# A nanobody against the periplasmic mercuric transport protein

The starting design was a 123-residue nanobody, modelled against the helices and neighbouring loops of the mercuric transport protein periplasmic component from Betaproteobacteria.

Target sequence: MRNILMIAATNLWVSVALAGAPQTVTLDVKNMYCDLCPVTVRKSLEHVPGVAEAKVDFAQKTATVKFDPDRATAAVLVKATTDAGFPSAVHK

Starting nanobody: QVQLVESGGGLVQAGGSLRLSCTASGRTDSILLIAWFRQAPGKERDRVSAIFWDDGDTWYHDSVKGRFTISRDNAKNTVYLQMNSLKPEDTAVYYCAALERGITPREPHYAYWGQGTQVTVSS

The predicted pose of the binder on its target:
């Protein structure tokens, strides 16, 4: 029945709000022909709000992106690499 | 429109150090990254290092990792290449170049180049 108990409950609510489930998509990425290109692709994806991790496979020309689906979408990720000069599409 | 001015080249003995500078002016908000290239006589021009303009993230060619450090002075629009433990094979003309946003970082796409500065490493 103290204000301290209400603050503790508020903190518990904040902890529950972290429950959003991340999603992963793989993009097929074009134009990755140079040794600096994978870094540029990764950074374009990391700048998208809601992206937790982006991993680029230069040999397979793919990017695998873990993201918060409440903050980002596959379409936004494709746009991010495309605007950086690397057209991409969701891997089928 | 971006202009790049290089300085800091010279003659140094093997094991020595030099610091190259590249000062950018003009529409620097369009720059994605600054790269250093080098070209020795009779050789192809190779990218040695790069720094991303906004966040200062770096890239190094394997031949210079651990010896060269690229950095940026935010206040001066200047990129530095600190070259330590220099070897005779580092002898080349060094160029800084700027890549604009929205283009892949392949050599033909660098729109702005300095005039080059000679680095000579004697044994």
């Amino acid at each position: 029945m103290r204000n301290i108990l209400m603050i503790a409950a508020t903190n518990l609510w904040v902890s529950v709000a972290l429950a959003g489930a991340p999603q992963t998509v793989t993009l097929d990425v074009k134009n990755m022909y140079c040794d600096l290109c994978p870094v540029t692709v990764r950074k374009s994806l990391e700048h998208v709000p809601g992206v937790a991790e982006a991993k680029v496979d230069f040999a397979q020309k793919t990017a695998t992106v873990k993201f918060d689906p409440d903050r980002a979408t596959a379409a936004v990720l494709v746009k991010a690499t495309t605007d950086a000069g690397f057209p991409s599409a969701v891997h089928k | 429109q971006v202009q790049l001015v290089e300085s800091g080249g010279g003659l140094v003995q093997a094991g020595g150090s030099l610091r190259l500078s590249c000062t950018a002016s003009g529409r620097t908000d369009s720059i994605l990254l600054i790269a250093w290239f080098r070209q020795a006589p009779g050789k192809e021009r190779d990218r040695v290092s790069a720094i991303f303009w906004d966040d200062g993230d770096t890239w190094y060619h394997d031949s210079v990792k651990g010896r060269f450090t690229i950095s940026r002075d935010n206040a001066k629009n200047t990129v530095y290449l600190q070259m330590n433990s220099l070897k005779p094979e580092d002898t080349a003309v060094y160029y800084c170049a700027a890549l604009e946003r929205g283009i892949t970082p392949r050599e033909p796409h660098y729109a702005y180049w300095g005039q080059g500065t000679q680095v000579t490493v004697s044994s």

All structures and binding effects described here were computed, not measured. Residues are numbered sequentially along each chain, not by an antibody scheme.

The nanobody gathered Leu33, Arg47, Phe52, Trp59 and Pro105 around the target's Leu36. Its framework residue Arg47 also formed a salt bridge with target Asp35. In CDR2, Asp55 paired with target Lys43, and Asp57 with target Arg42 and Lys43. In CDR3, Thr104 lay against the target's Gly85 and Phe86, while Pro105 and Arg106 met its Cys34.

Each mutant was compared with the reference, meaning the best design so far, which was initially this one.

## Around the target's Leu36

The first mutant combined p.Leu33Tyr and p.Gly102Asp, and the calculation strongly disfavored it. Leu33 in CDR1 had rested against target Leu36, while Gly102 in CDR3 had grazed target Asp83, Ala84 and Gly85. The mutant could not be placed reliably, so its new contacts were unknown. Tyrosine may have been too bulky, or the added aspartate may have been repelled by Asp83.

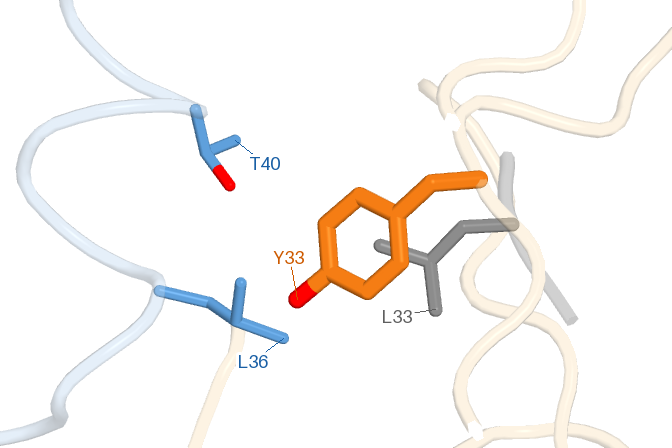
The p.Leu33Tyr mutation, with the old side chain in gray, the new one in orange, and target Leu36 and Thr40 in blue. The close-ups each come from a single predicted structure, whose polar contacts are dashed; the text counts only contacts that most of the models share.

Pairing p.Ala50Pro with p.Asp57Ala in CDR2 was also strongly disfavored. Ala50 had only brushed target Leu36, but proline can distort a strand, and alanine at 57 could not make salt bridges to target Arg42 and Lys43. Either might explain why no dependable pose emerged.

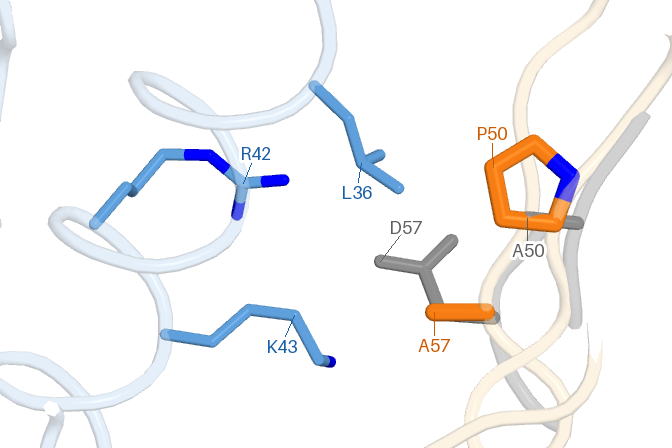
The p.Ala50Pro and p.Asp57Ala mutant overlaid on the reference pose, with target Leu36, Arg42 and Lys43.

The calculation disfavored p.Tyr110Val, in CDR3. Tyr110 had made only marginal contact with target Leu36, which hardly explained why the pose became uncertain. Its ring may have helped support the loop.

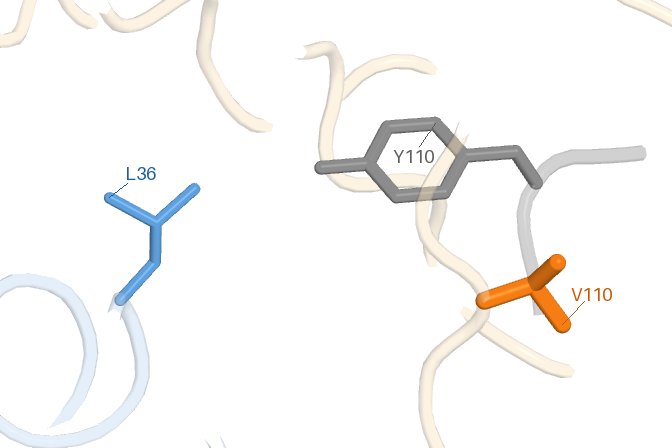
The p.Tyr110Val mutation beside target Leu36.

## CDR3 and the target's basic patch

Next came p.Pro105Ser, which was heavily disfavored. Pro105 had nestled against target Cys34, Leu36, Cys37, Thr40 and Phe86, a largely nonpolar surface well suited to a compact, rigid ring. Serine is polar and more flexible, and the mutant had no clear placement.

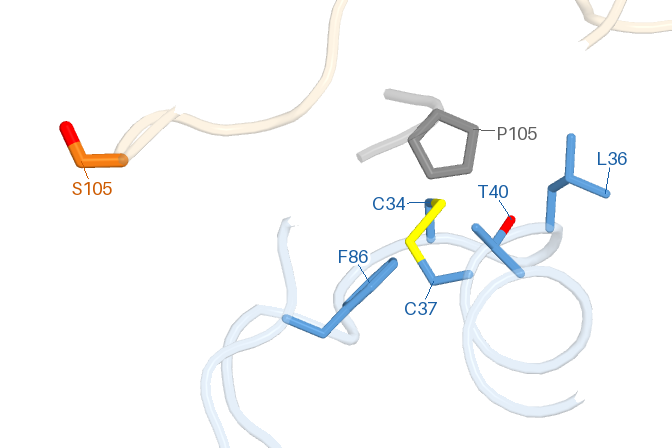
The p.Pro105Ser mutant on the reference pose, with target Cys34, Leu36, Cys37, Thr40 and Phe86.

Back in CDR2, p.Asp57Ile was disfavored by a wide margin. A hydrocarbon replaced the carboxylate that had paired with target Arg42 and Lys43, and the pose became unreliable. As a lone mutation, it suggested that this basic patch needed an opposing charge at 57.

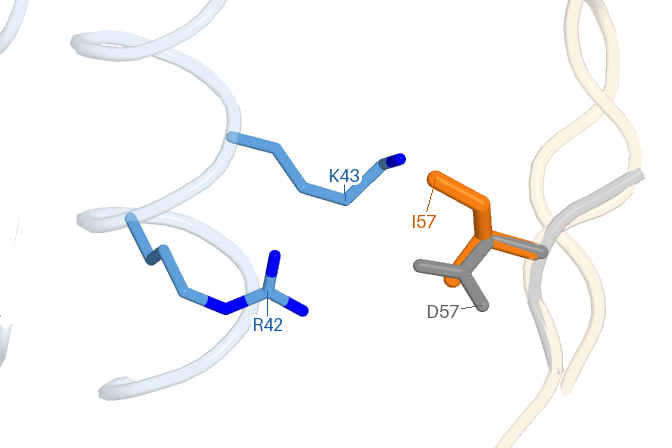
The p.Asp57Ile mutant on the reference pose, with target Arg42 and Lys43.

A mutant carrying p.Asp57Gln and p.Trp59Asn was strongly disfavored. Glutamine kept polarity at 57 but dropped the charge, while asparagine removed the broad ring that had covered target Asp35 and Leu36. No trustworthy pose remained, and the two losses could not be separated.

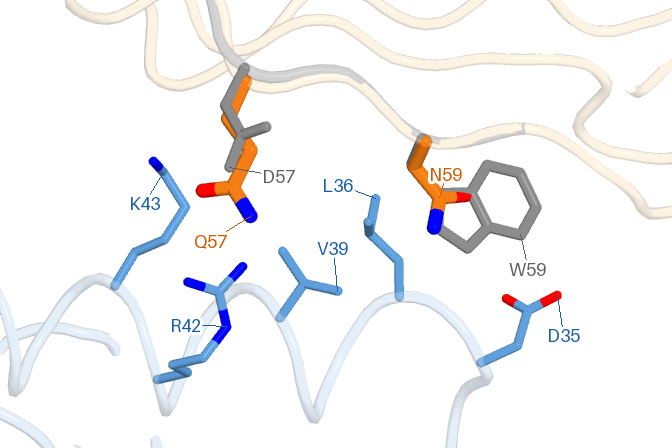
The p.Asp57Gln and p.Trp59Asn mutant on the reference pose, with target Asp35, Leu36, Val39, Arg42 and Lys43.

The calculation sharply disfavored p.Pro105Leu. Leucine offered a nonpolar side chain to the surface around target Cys34 and Cys37, yet, like serine, it left the placement unresolved. Together, the two mutants suggested that proline's shape or backbone constraint mattered beyond hydrophobicity.

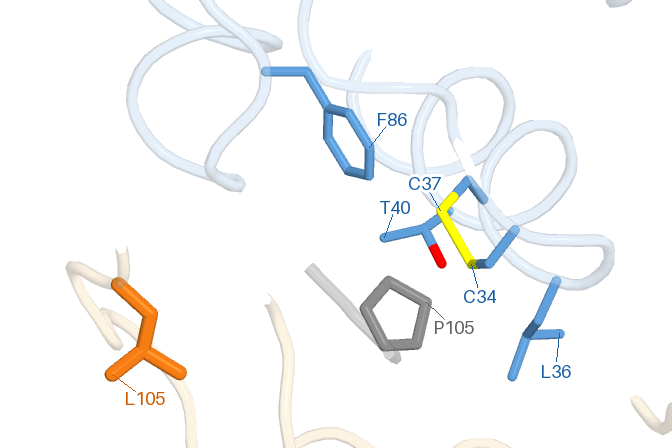
The p.Pro105Leu mutant on the reference pose, with target Cys34, Leu36, Cys37, Thr40 and Phe86.

## Packing from the target's Leu36 to Phe86

The single mutation p.Gly102Trp was heavily disfavored. Glycine had sat just within reach of target Asp83, Ala84 and Gly85, and tryptophan gave no credible pose. Space may have been short, or the loop may have needed a backbone shape that glycine adopts most easily.

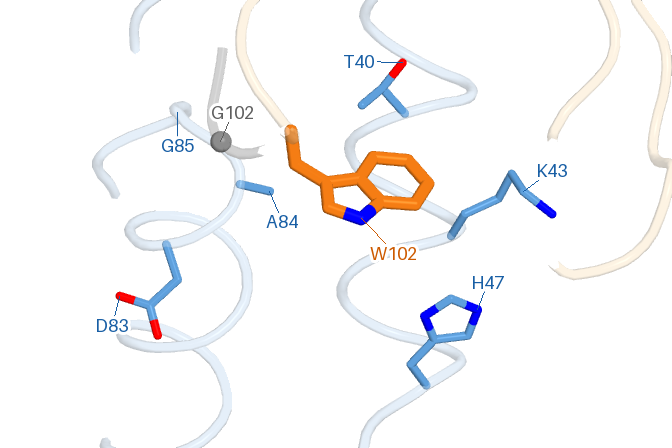
The p.Gly102Trp mutation with target Thr40, Lys43, His47, Asp83, Ala84 and Gly85.

Together, p.Leu33Phe and p.Tyr110Thr were strongly disfavored. Both original residues had touched target Leu36, Tyr110 only lightly, and the new contacts could not be established. Removing the ring at 110 had already been costly, so phenylalanine's share was unclear.

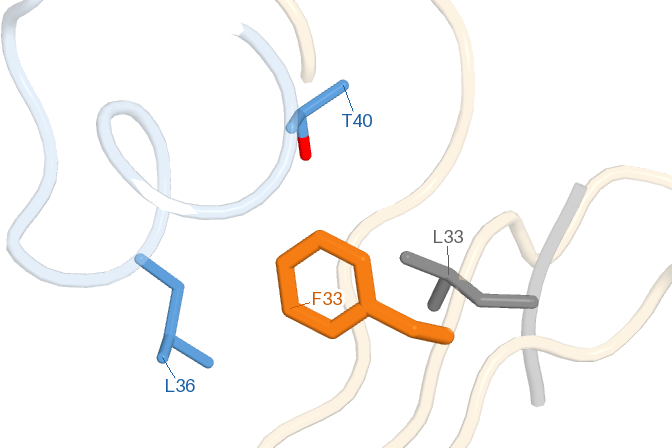
The p.Leu33Phe mutation beside target Leu36 and Thr40.

The calculation also strongly disfavored p.Thr104Ser with p.Tyr110Phe. Thr104, which had leaned on target Gly85 and Phe86, lost only a methyl group, and Tyr110 only a hydroxyl. The pose nevertheless became uncertain, hinting that at least one of these small groups supported packing or loop shape.

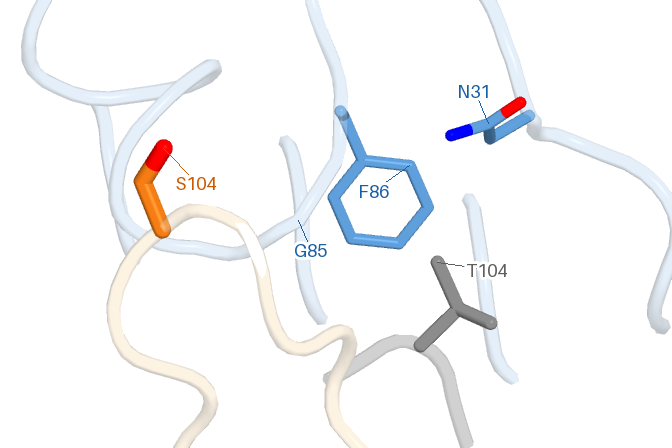
The p.Thr104Ser mutation on the reference pose, with target Asn31, Gly85 and Phe86.

Combining p.Thr104Ile and p.Arg106Lys produced a heavily disfavored mutant. Isoleucine put more bulk and no hydroxyl where threonine had met target Gly85 and Phe86. Lysine kept the charge, but not the shape, of the arginine beside target Cys34. Neither change was isolated, and there was no reliable pose to inspect.

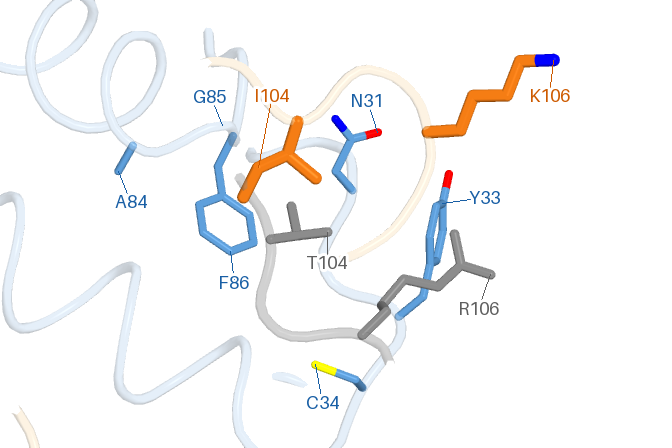
The p.Thr104Ile and p.Arg106Lys mutant on the reference pose, with target residues including Tyr33, Cys34, Gly85 and Phe86.

With p.Phe52Asn and p.Tyr110Phe, the design was again strongly disfavored. Phe52 had spanned target Leu36, Val39 and Lys43, a helical surface that small, polar asparagine would probably cover poorly. That could explain the unsettled pose, although the change at 110 might have contributed.

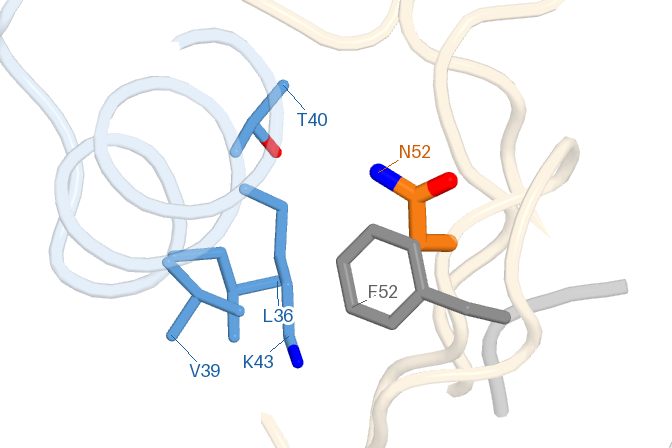
The p.Phe52Asn mutation with target Leu36, Val39, Thr40 and Lys43.

## CDR1 and the edge of the interface

The mutation p.Asp29Glu was favored by the calculation, and this mutant replaced the starting design as the reference. Neither aspartate nor the longer glutamate held a consistent contact with the target, so the contacts did not explain the gain.

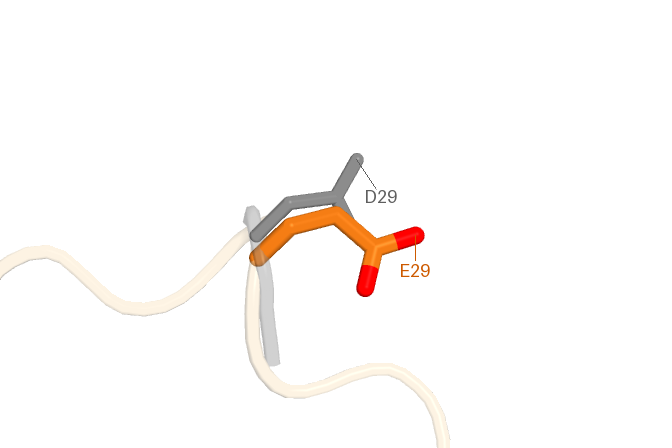
The p.Asp29Glu mutation, with no target residue near enough to be drawn.

Against this reference, p.Leu33Gly with p.Gly102Ala was strongly disfavored. One removed the side chain that had met target Leu36, and the other added a methyl group near target Asp83, Ala84 and Gly85. Lost packing or a disturbed loop could have left the placement in doubt.

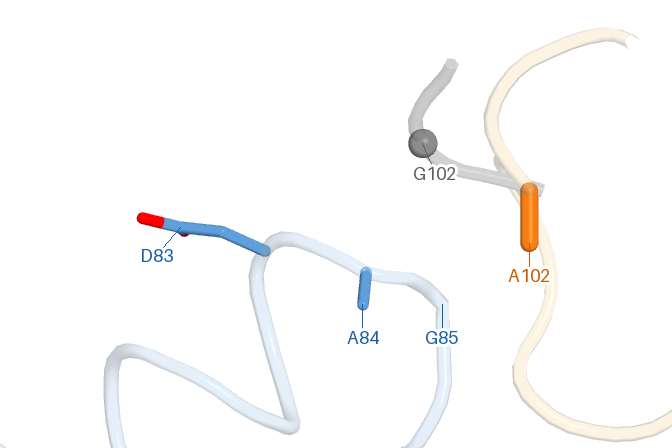
The p.Gly102Ala mutation on the reference pose, with target Asp83, Ala84 and Gly85.

On its own, p.Leu33Ala was disfavored by a wide margin. Alanine was probably too short to replace leucine against target Leu36, and no dependable pose emerged. This time the loss could be assigned to binder position 33.

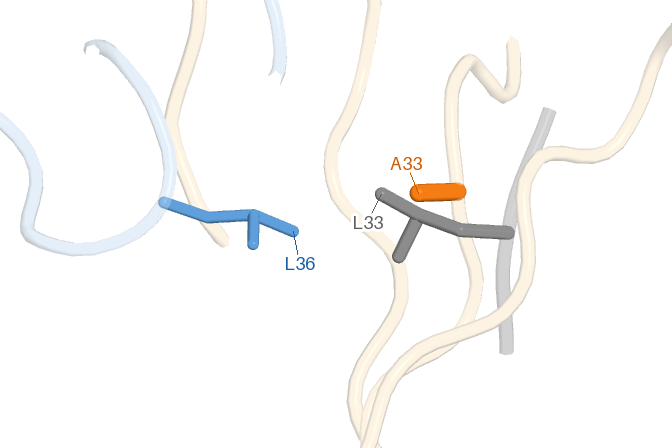
The p.Leu33Ala mutation beside target Leu36.

## Charges in CDR2 and CDR3

The calculation disfavored the pair p.Asp55Tyr and p.Asp57Ser. Both aspartates had formed salt bridges with target Lys43, and Asp57 also with target Arg42. Their neutral replacements left the pose uncertain, consistent with earlier losses of charge here, though this setback was smaller.

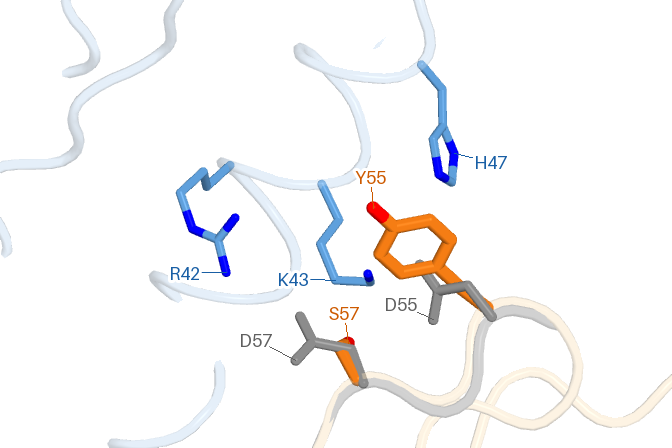
The p.Asp55Tyr and p.Asp57Ser mutant on the reference pose, with target Arg42, Lys43 and His47.

In CDR3, p.Ile103Glu was strongly favored and joined Glu29 in the reference. Glutamate, like isoleucine before it, only skimmed target Ala84, but the binder's Arg106 gained a contact with target Tyr33. A charged residue may have suited this peripheral position better and let the loop settle differently.

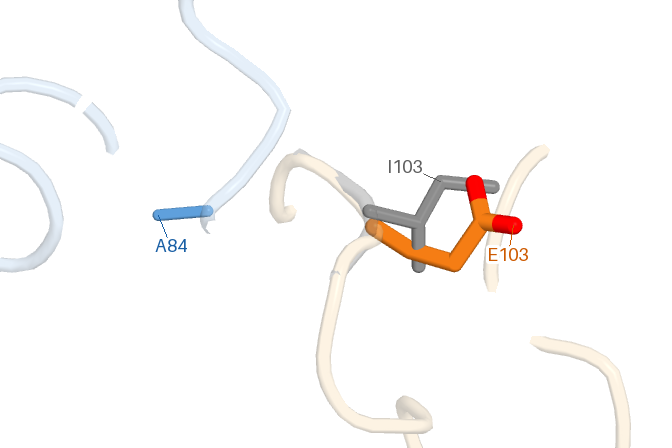
The p.Ile103Glu mutation beside target Ala84.

The combination of p.Asp57Glu and p.Arg106Gln was favored, and both mutations were kept. In the reference, Asp57 had by then paired only with target Lys43, whereas Glu57 bridged to both Arg42 and Lys43, plausibly through its longer reach. Gln106 preserved arginine's packing against target Tyr33 and Cys34 without the positive charge. The recovered salt bridge was an appealing explanation, but neither mutation was tested alone.

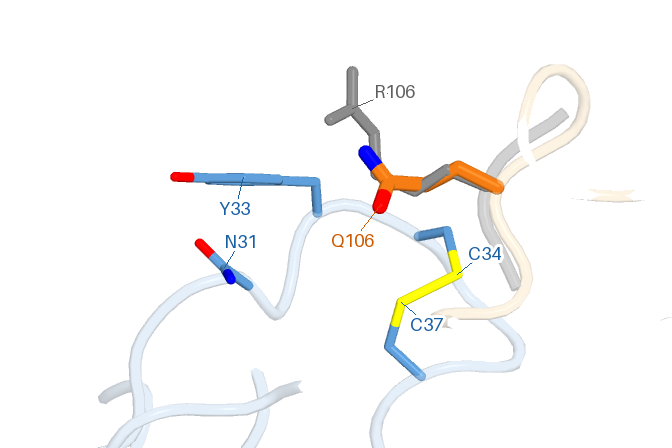
The p.Arg106Gln mutation with target Asn31, Tyr33, Cys34 and Cys37.

## The whole interface

The best design carried p.Asp29Glu, p.Asp57Glu, p.Ile103Glu and p.Arg106Gln. The calculation strongly favored it over the start, and its interface was predicted with confidence.

Final nanobody: QVQLVESGGGLVQAGGSLRLSCTASGRTESILLIAWFRQAPGKERDRVSAIFWDDGETWYHDSVKGRFTISRDNAKNTVYLQMNSLKPEDTAVYYCAALERGETPQEPHYAYWGQGTQVTVSS

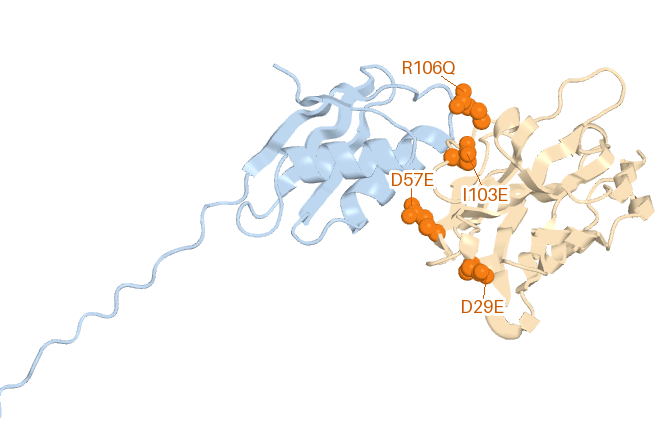
The final complex, with the target in pale blue, the nanobody in pale orange and the side chains changed from the start as orange spheres.

The predictions favored a binder that surrounded the target's Leu36 with nonpolar surface and matched the charges on either side. Aromatic Phe52 and Trp59 and rigid Pro105 supplied the packing. Basic Arg47 met target Asp35, while acidic Asp55 and Glu57 faced the target's Arg42 and Lys43 patch. Thr104 covered target Gly85 and Phe86, and a neutral glutamine at 106 sufficed against target Tyr33 and Cys34. Away from the main contacts, glutamate was preferred at binder positions 29 and 103.

The predictions argued against removing the charge at 57, replacing Pro105, adding bulk at Gly102, or shrinking Leu33 or Tyr110. Those last three residues were not among the final design's main contacts, so a small footprint on this target did not make a position safe to change.